# Side-chain changes in a minibinder against a CheW-like protein

The target is a CheW-like domain-containing protein from Gammaproteobacteria.

Target sequence: MAELPEQIASLLIPMIGRPLLLPNVAVAEIVGWDQPEKQEGSPDWLLGKIEWRGVELPVVSLELMNDLEIEDASLGQRLAVINGVGECKLPFYAISVQGIPRLVRVYPEEMGSEEPSQDRAYDTLVMVSGERAVIPDLVNVERELNQVV

Starting binder sequence: NDDDGDEEELLKKARRFIALLVIWAMKLAGIKPDEKFAGEVADEFLELTGTEGVYKAEKNLLELTKAVKKHYENGNAKAIAEALKKAVQQ

A model of the two together, with the target as the first chain:
């Protein structure tokens, strides 16, 4: 007999700084780094476009969207392809990430540990599995992306 | 424990999980978490689907996020629950 679920399967994704926390369903695929082709006049946080499964995707740096100082050589080691929440006309986009995600389980009590973030691409800081992580504001990220794609 | 106690505990767990999904949806949508409202959505959803709907709810979190973004300002918990019900029944 199947037990009722008590937790949400999530990924703790390495970033520059604190890891990103996303539910599994938000991440379509983690792929190796593919150097994005930068578009003239685009914001610094829009790293460019890549080809994924026969379609073009924009690649976003959440760190740059948050005005975090990063070295050029430390731009992502992998790409997380995101299933959009519908605020961008594109159904998929990619986020530059720093490594292979770790699977974690998120329980209700962990969602009560949130702190608001001052960064525009992040919604809250949260404690999960003994680590501080950030939950992105996907609606805002997609709205900003939609203005430039 | 009698049968009523076991069913009440099962419903409590189901409500807690759906409320967690709604809180996740709020965070993904940049909405300050609202535990009371999340509970209201959970109550409406469970009335519509029973605990059987819970097993397919997690995979529909992104559709829930869209519904929360659309209906939270108007306080329309029923519309959000109905959107999730539709998503889990497809």
């Amino acid at each position: 007999m199947a037990e009722l679920p008590e937790q949400i399967a999530s990924l703790l994704i390495p970033m520059i700084g604190r890891p990103l926390l996303l539910p599994n369903v938000a991440v379509a695929e983690i792929v190796g780094w593919d150097q994005p082709e930068k578009q003239e006049g685009s914001p610094d946080w829009l790293l460019g476009k890549i080809e994924w499964r026969g379609v073009e995707l924009p690649v976003v740096s959440l760190e740059l969207m948050n005005d975090l100082e990063i070295e050029d050589a430390s731009l992502g080691q992998r790409l997380a392809v995101i299933n959009g929440v519908g605020e961008c006309k594109l159904p998929f986009y990619a986020i530059s990430v720093q490594g292979i995600p770790r699977l974690v389980r998120v329980y209700p009590e962990e969602m009560g540990s949130e702190e608001p973030s001052q960064d525009r691409a992040y919604d809250t800081l949260v404690m999960v599995s003994g680590e501080r992580a950030v939950i992105p504001d996907l609606v805002n990220v997609e709205r900003e992306l939609n203005q430039v794609v | 424990n009698d049968d009523d106690g076991d069913e009440e505990e099962l419903l409590k767990k189901a409500r807690r999980f759906i409320a967690l999904l709604v809180i996740w949806a709020m965070k993904l949508a940049g909405i300050k978490p609202d535990e009371k409202f999340a509970g209201e959505v959970a109550d409406e959803f469970l009335e519509l689907t029973g605990t059987e709907g819970v097993y397919k709810a997690e995979k529909n979190l992104l559709e829930l996020t869209k519904a929360v973004k659309k209906h939270y300002e108007n306080g329309n918990a029923k519309a959000i629950a109905e959107a999730l019900k539709k998503a889990v029944q497809q």

Every structure and every effect on binding described here is a computational prediction, not a measurement.

## L28D and Y55L

Predicted affinity following L28D and Y55L turns out far lower than for the starting design, which remains the baseline, the best design so far. In binder helix 1, Asp28 keeps the backbone hydrogen bonds to target Leu138 and Val139 but loses leucine's contact with Pro23. In helix 3, Leu55 reaches only target Leu4, whereas tyrosine also met Pro5 and hydrogen-bonded to the Ala2 backbone. Either a charge in nonpolar surroundings or the missing ring could be responsible.

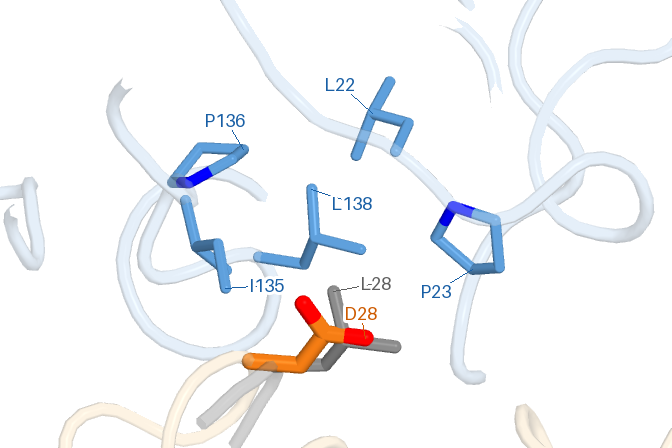
L28D is shown with the old side chain in gray, the new one in orange, and target residues including Pro23 and Leu138 in blue. Dashes in these pictures mark polar contacts in a single prediction; the text goes by what most predictions agree on, which may be fewer bonds.

## K13F and G30N

Under K13F and G30N, modelled affinity goes down. Phenylalanine cannot keep the salt bridge from binder Lys13 to target Glu6. Asn30, in a binder loop, gains a hydrogen bond to target Asp137, but nearby binder Leu28 loses its backbone bonds to the target, apparently a poor trade.

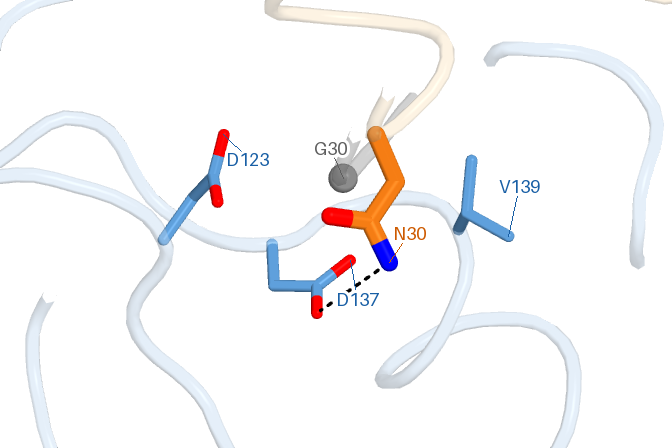
G30N is shown with target Asp123, Asp137 and Val139.

## E58P

Once E58P is made, binding is expected to stay about level with the baseline, so the change is not kept. Glu58, in binder helix 3, rests against target Ile8 and hydrogen-bonds to the Ala9 backbone. Proline does neither, suggesting that these contacts are dispensable.

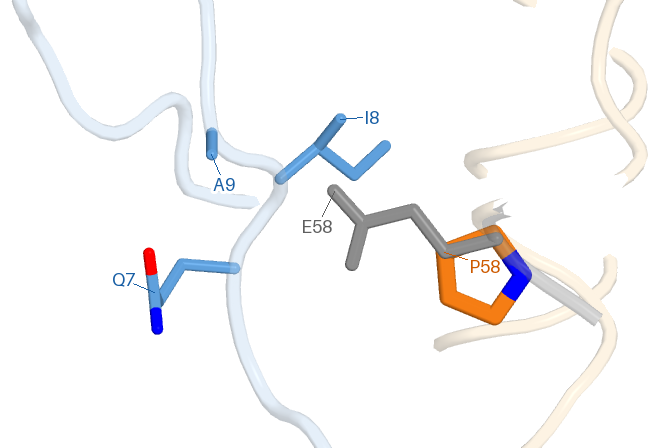
E58P appears beside target Gln7, Ile8 and Ala9.

## L21V and L28G

With L21V and L28G, the binder is predicted to bind far less avidly. Both changes shrink helix 1 leucines, which lie against target Ile8 from position 21 and Pro23 and Leu138 from position 28. Lost nonpolar surface is a plausible cause, but the variant cannot be placed reliably enough to read its contacts.

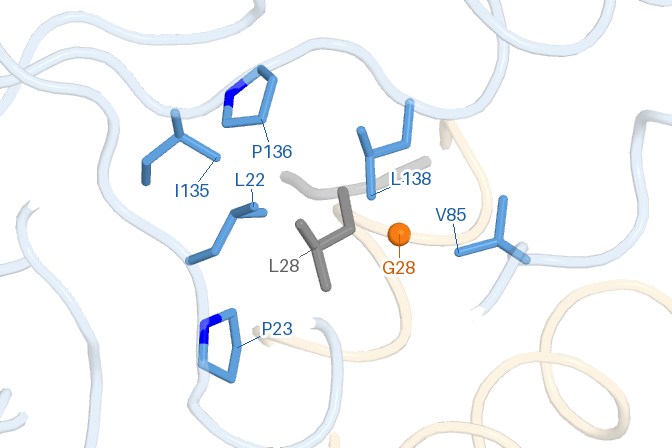
L28G appears with target Pro23, Ile135 and Leu138.

## E58N

Computed affinity following E58N is essentially unchanged, and the baseline stands. The shorter, neutral asparagine only grazes target Ile8 and Val25, again implying that glutamate's contacts add little.

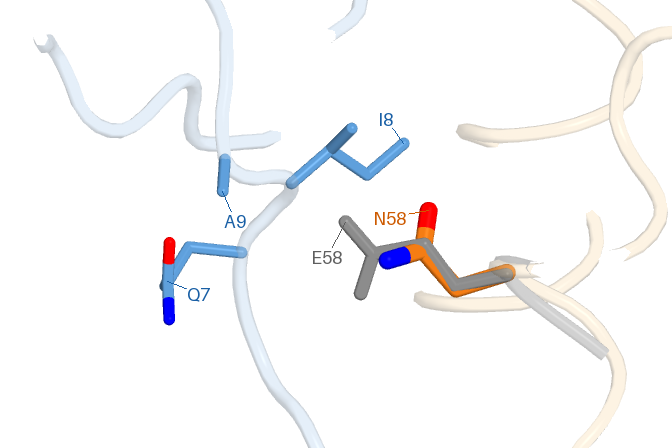
E58N is drawn with target Gln7, Ile8 and Ala9.

## E58L and K69R

Under E58L and K69R, predicted affinity falls. Binder Leu58 still meets target Ile8 but cannot hydrogen-bond to Ala9 through its side chain. In binder helix 4, Arg69 touches target Val139 and keeps a positive charge near Arg143, as lysine did. Contacts with target Pro5, Gln7 and Tyr107 slip elsewhere, and neither change can be singled out.

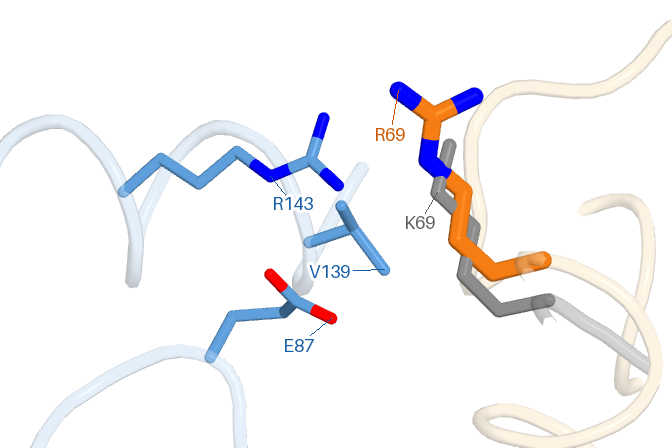
K69R is shown with target Glu87, Val139 and Arg143.

## L21K and Y55Q

Once L21K and Y55Q are introduced, binding is expected to decrease sharply. Binder Lys21 brings a charge to a nonpolar site and nearly loses target Ile8. Binder Gln55 hydrogen-bonds to the backbone of target Glu3, probably a poor substitute for a ring lying across Ala2, Leu4 and Pro5.

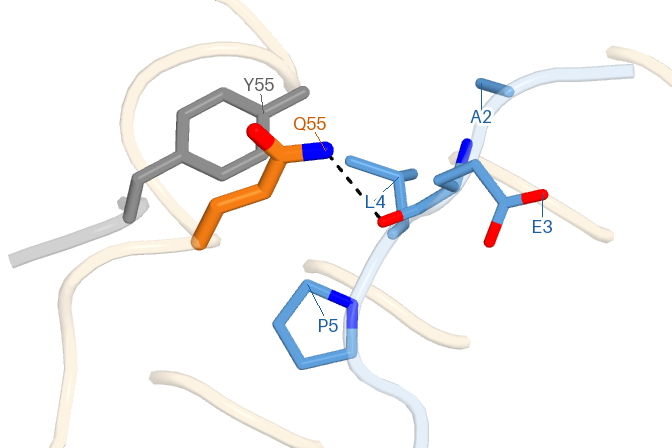
Y55Q appears alongside target Ala2, Glu3, Leu4 and Pro5.

## W24R and L28Y

With W24R and L28Y, the binder may well bind far less avidly, the prediction suggests. Trp24 of binder helix 1 fills a hydrophobic patch that includes target Ile8, Leu21, Pro23, Met111 and Ile135. Arginine's charge likely suits it badly, and tyrosine may crowd position 28, though no dependable arrangement of the complex emerges to check either idea.

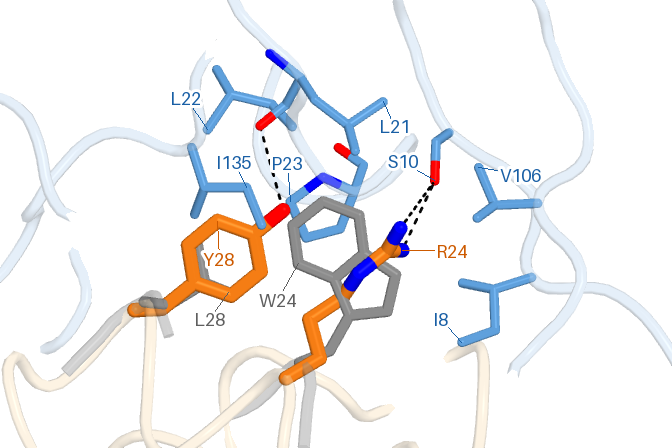
W24R and L28Y are drawn with target Ile8, Leu21, Pro23 and Ile135.

## L28I and K59Y

Modelled affinity following L28I and K59Y turns out lower. Binder Ile28 retains target Pro23 and Leu138 but drops the backbone bond to Val139, perhaps because it branches closer to the main chain. Tyr59, in a binder loop, picks up target Pro5, while the salt bridge to target Glu6 disappears.

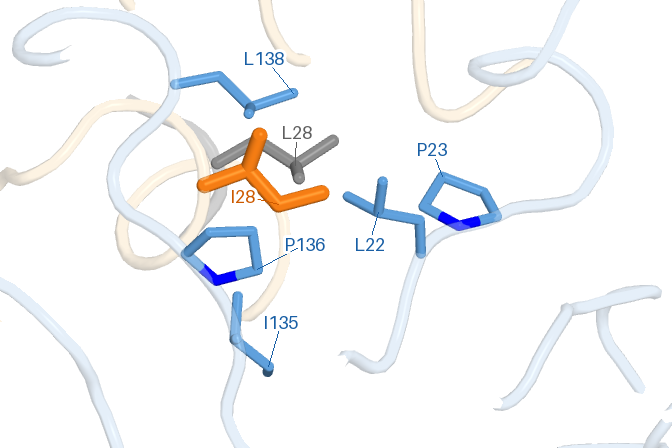
L28I is shown with target Pro23, Ile135 and Leu138.

## L28M and L61P

Under L28M and L61P, predicted affinity holds roughly steady, leaving the starting design as the baseline. Flexible, nonpolar Met28 preserves the binder leucine's packing and backbone bonds. In binder helix 4, Pro61 likewise keeps leucine's contacts with target Pro23 and Val25.

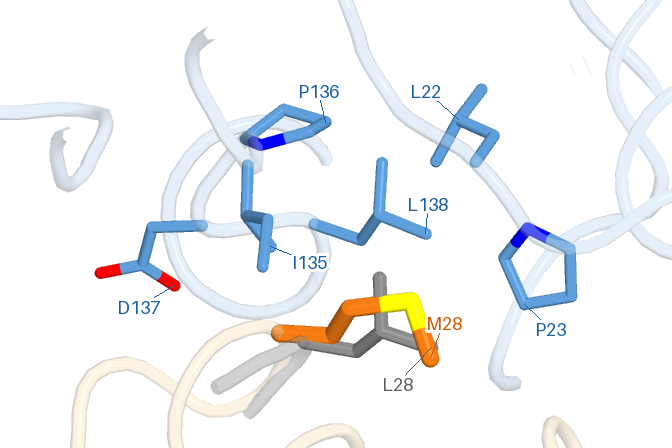
L28M appears with target Pro23, Ile135 and Leu138.

## R16Q

Once R16Q is made, binding is expected to increase, and this variant becomes the baseline. In binder helix 1, glutamine stays against target Pro108 but gives up arginine's salt bridge to Glu109. The contacts do not explain the gain, a reminder that a modelled salt bridge is not always worth keeping.

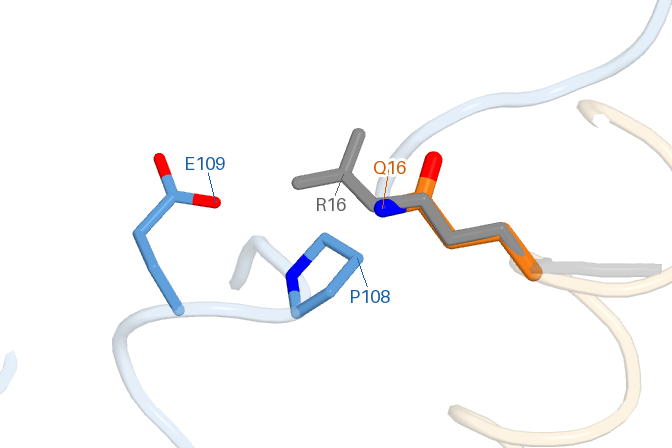
R16Q is drawn beside target Pro108 and Glu109.

## F17Y

With F17Y, the binder is predicted to bind much as before, so Phe17 stays in helix 1. The tyrosine ring still lies along target Pro5, Glu6 and Ile8, though not Gln7, and its hydroxyl finds no hydrogen-bond partner on the target.

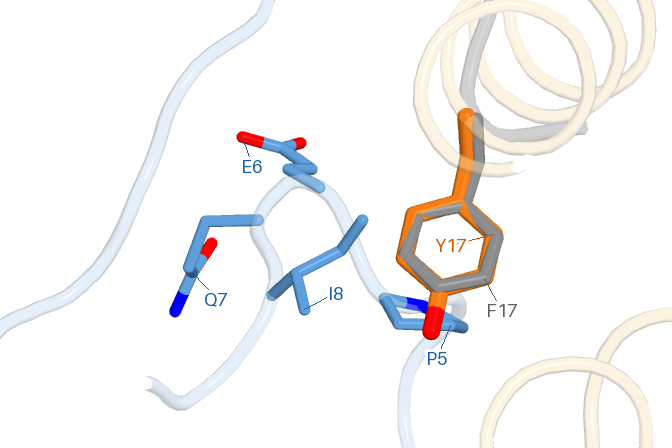
F17Y is shown with target Pro5, Glu6, Gln7 and Ile8.

## L20E and K27H

Computed affinity following L20E and K27H turns out lower. In binder helix 1, Glu20 loses leucine's contacts with target Tyr107 and Met111. Binder His27 forfeits lysine's salt bridge to target Glu114, its hydrogen bond to the Met111 backbone and its contact with Val126. Both changes thin the cover over a largely nonpolar surface, which may explain the drop.

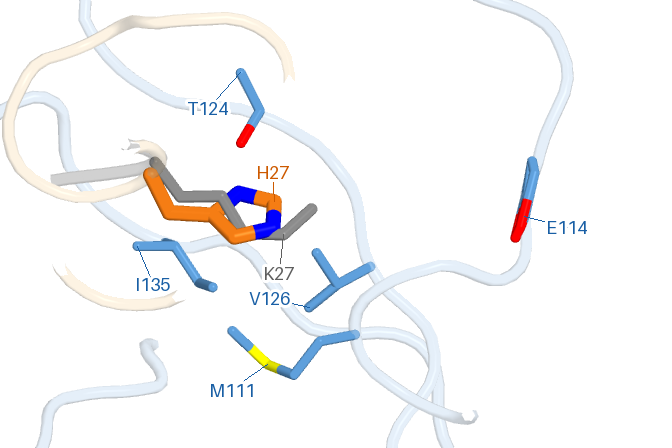
K27H appears with target Met111, Glu114, Val126 and Ile135.

## Y55I and L61Y

Under Y55I and L61Y, modelled affinity goes down steeply. Binder Ile55 merely brushes target Leu4, and binder Tyr61 keeps target Pro23 but loses Val25. Another large loss on replacing Tyr55 points to its importance, although a second change accompanies it each time.

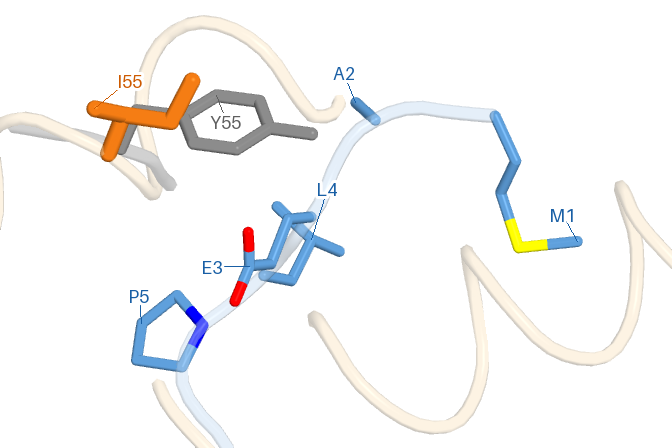
Y55I is drawn with target Met1 through Pro5.

## E58R

Once E58R is introduced, binding is expected to fall far below the baseline. Arginine only skims target Pro5, Gln7 and Val25. Proline and asparagine also surrender glutamate's contacts, with no such penalty, so arginine's length or positive charge is the likelier cause.

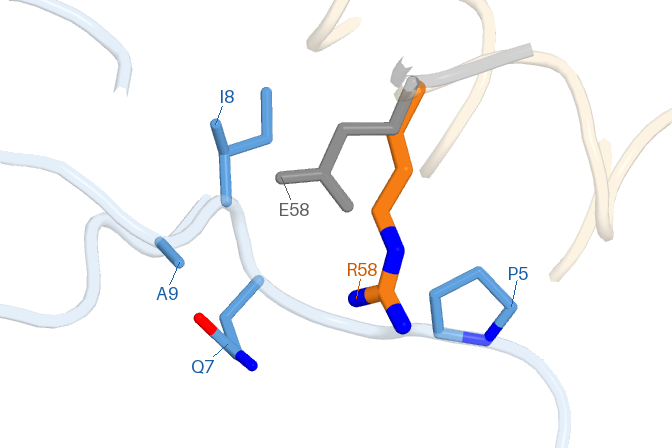
E58R is shown with target Pro5, Gln7, Ile8 and Ala9.

## L21M and K27F

With L21M and K27F, the binder is predicted to bind more avidly, and both changes join R16Q in the baseline. Binder Met21 keeps leucine's contact with target Ile8. Binder Phe27 sheds lysine's polar bonds but retains target Met111, Val126 and Ile135 and adds Ser113 and Thr124. Broader packing by the ring may be the benefit, though methionine could contribute too.

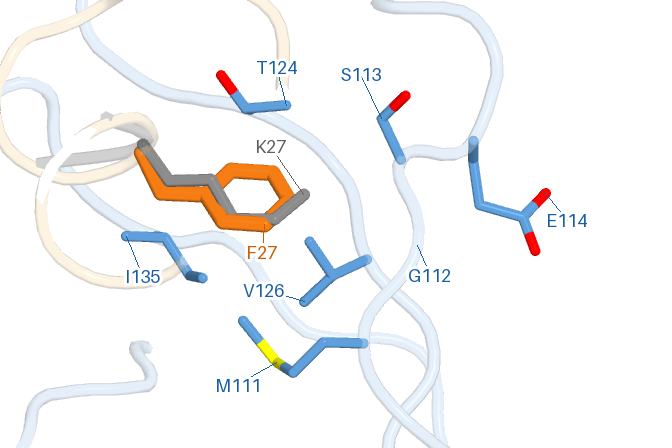
K27F appears with target Met111, Ser113, Thr124, Val126 and Ile135.

## L10Q and W24F

Predicted affinity following L10Q and W24F turns out higher, and both are carried forward. In binder helix 1, Gln10 touches target Leu4 as leucine did, and Phe24 meets the same hydrophobic patch as tryptophan. Binder Leu28 now also reaches target Ile135. The smaller ring may allow a closer fit, but the two changes cannot be separated.

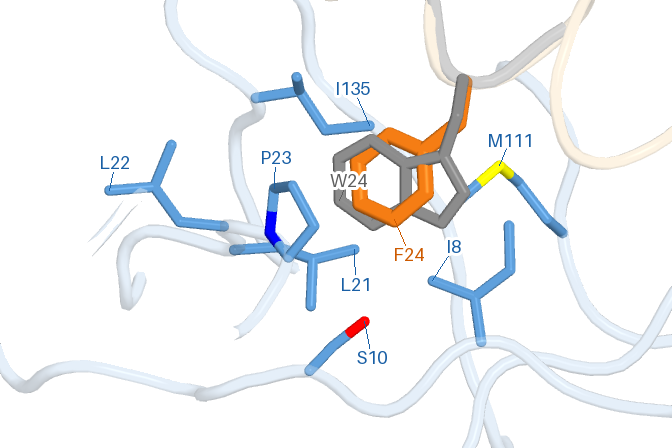
W24F is drawn with target Ile8, Leu21, Pro23, Met111 and Ile135.

## M21F and I23V

Under M21F and I23V, computed affinity goes down, so neither is kept. Binder Phe21 still contacts target Ile8, and binder Val23, like isoleucine, hardly reaches target Met111. However, binder Phe17 and Glu58 lose target Ile8, and binder Phe24 loses target Leu22, hinting that the rigid new ring displaces its neighbors.

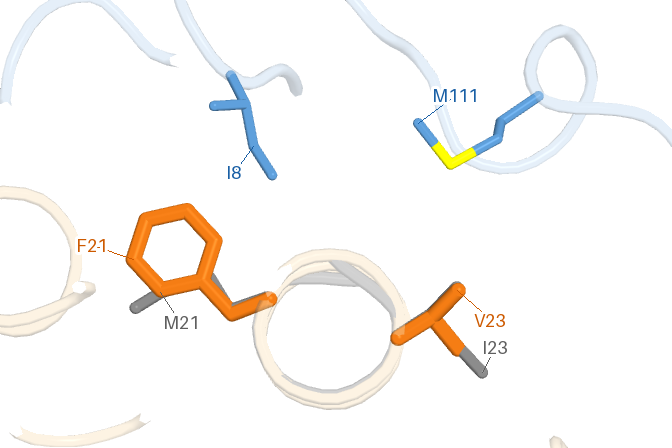
M21F and I23V are shown with target Ile8 and Met111.

## The final design

The best design carries L10Q, R16Q, L21M, W24F and K27F, and is predicted to bind far better than the start, with a confidently modelled interface.

Final binder sequence: NDDDGDEEEQLKKARQFIALMVIFAMFLAGIKPDEKFAGEVADEFLELTGTEGVYKAEKNLLELTKAVKKHYENGNAKAIAEALKKAVQQ

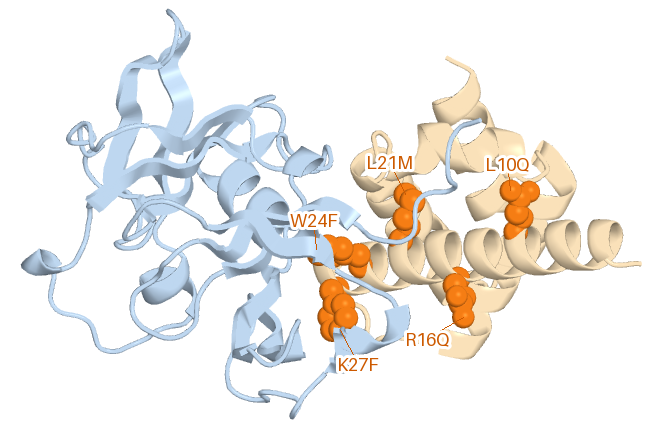
The final complex has the target in pale blue and the binder in pale orange, with side chains that differ from the start as orange spheres.

## What this target wants from a binder

The predictions favor a nonpolar face on binder helix 1, covering target Ile8, Pro23, Met111 and Ile135. That means aromatic rings at binder positions 17, 24 and 27, leucine at 20, and methionine or leucine at 21 and 28, with the backbone of 28 bonded to target Leu138 and Val139. They also favor keeping binder Tyr55 against the target's N-terminal segment and binder Lys13 beside target Glu6, and they prefer glutamine to arginine at binder position 16.

Binder position 58 tolerates glutamate, asparagine or proline, but arginine is strongly disfavored. On the less direct evidence of paired changes, the predictions also argue against charges at 20, 21, 24 or 28, against shrinking 21 and 28 together, and against a bulky ring at 21.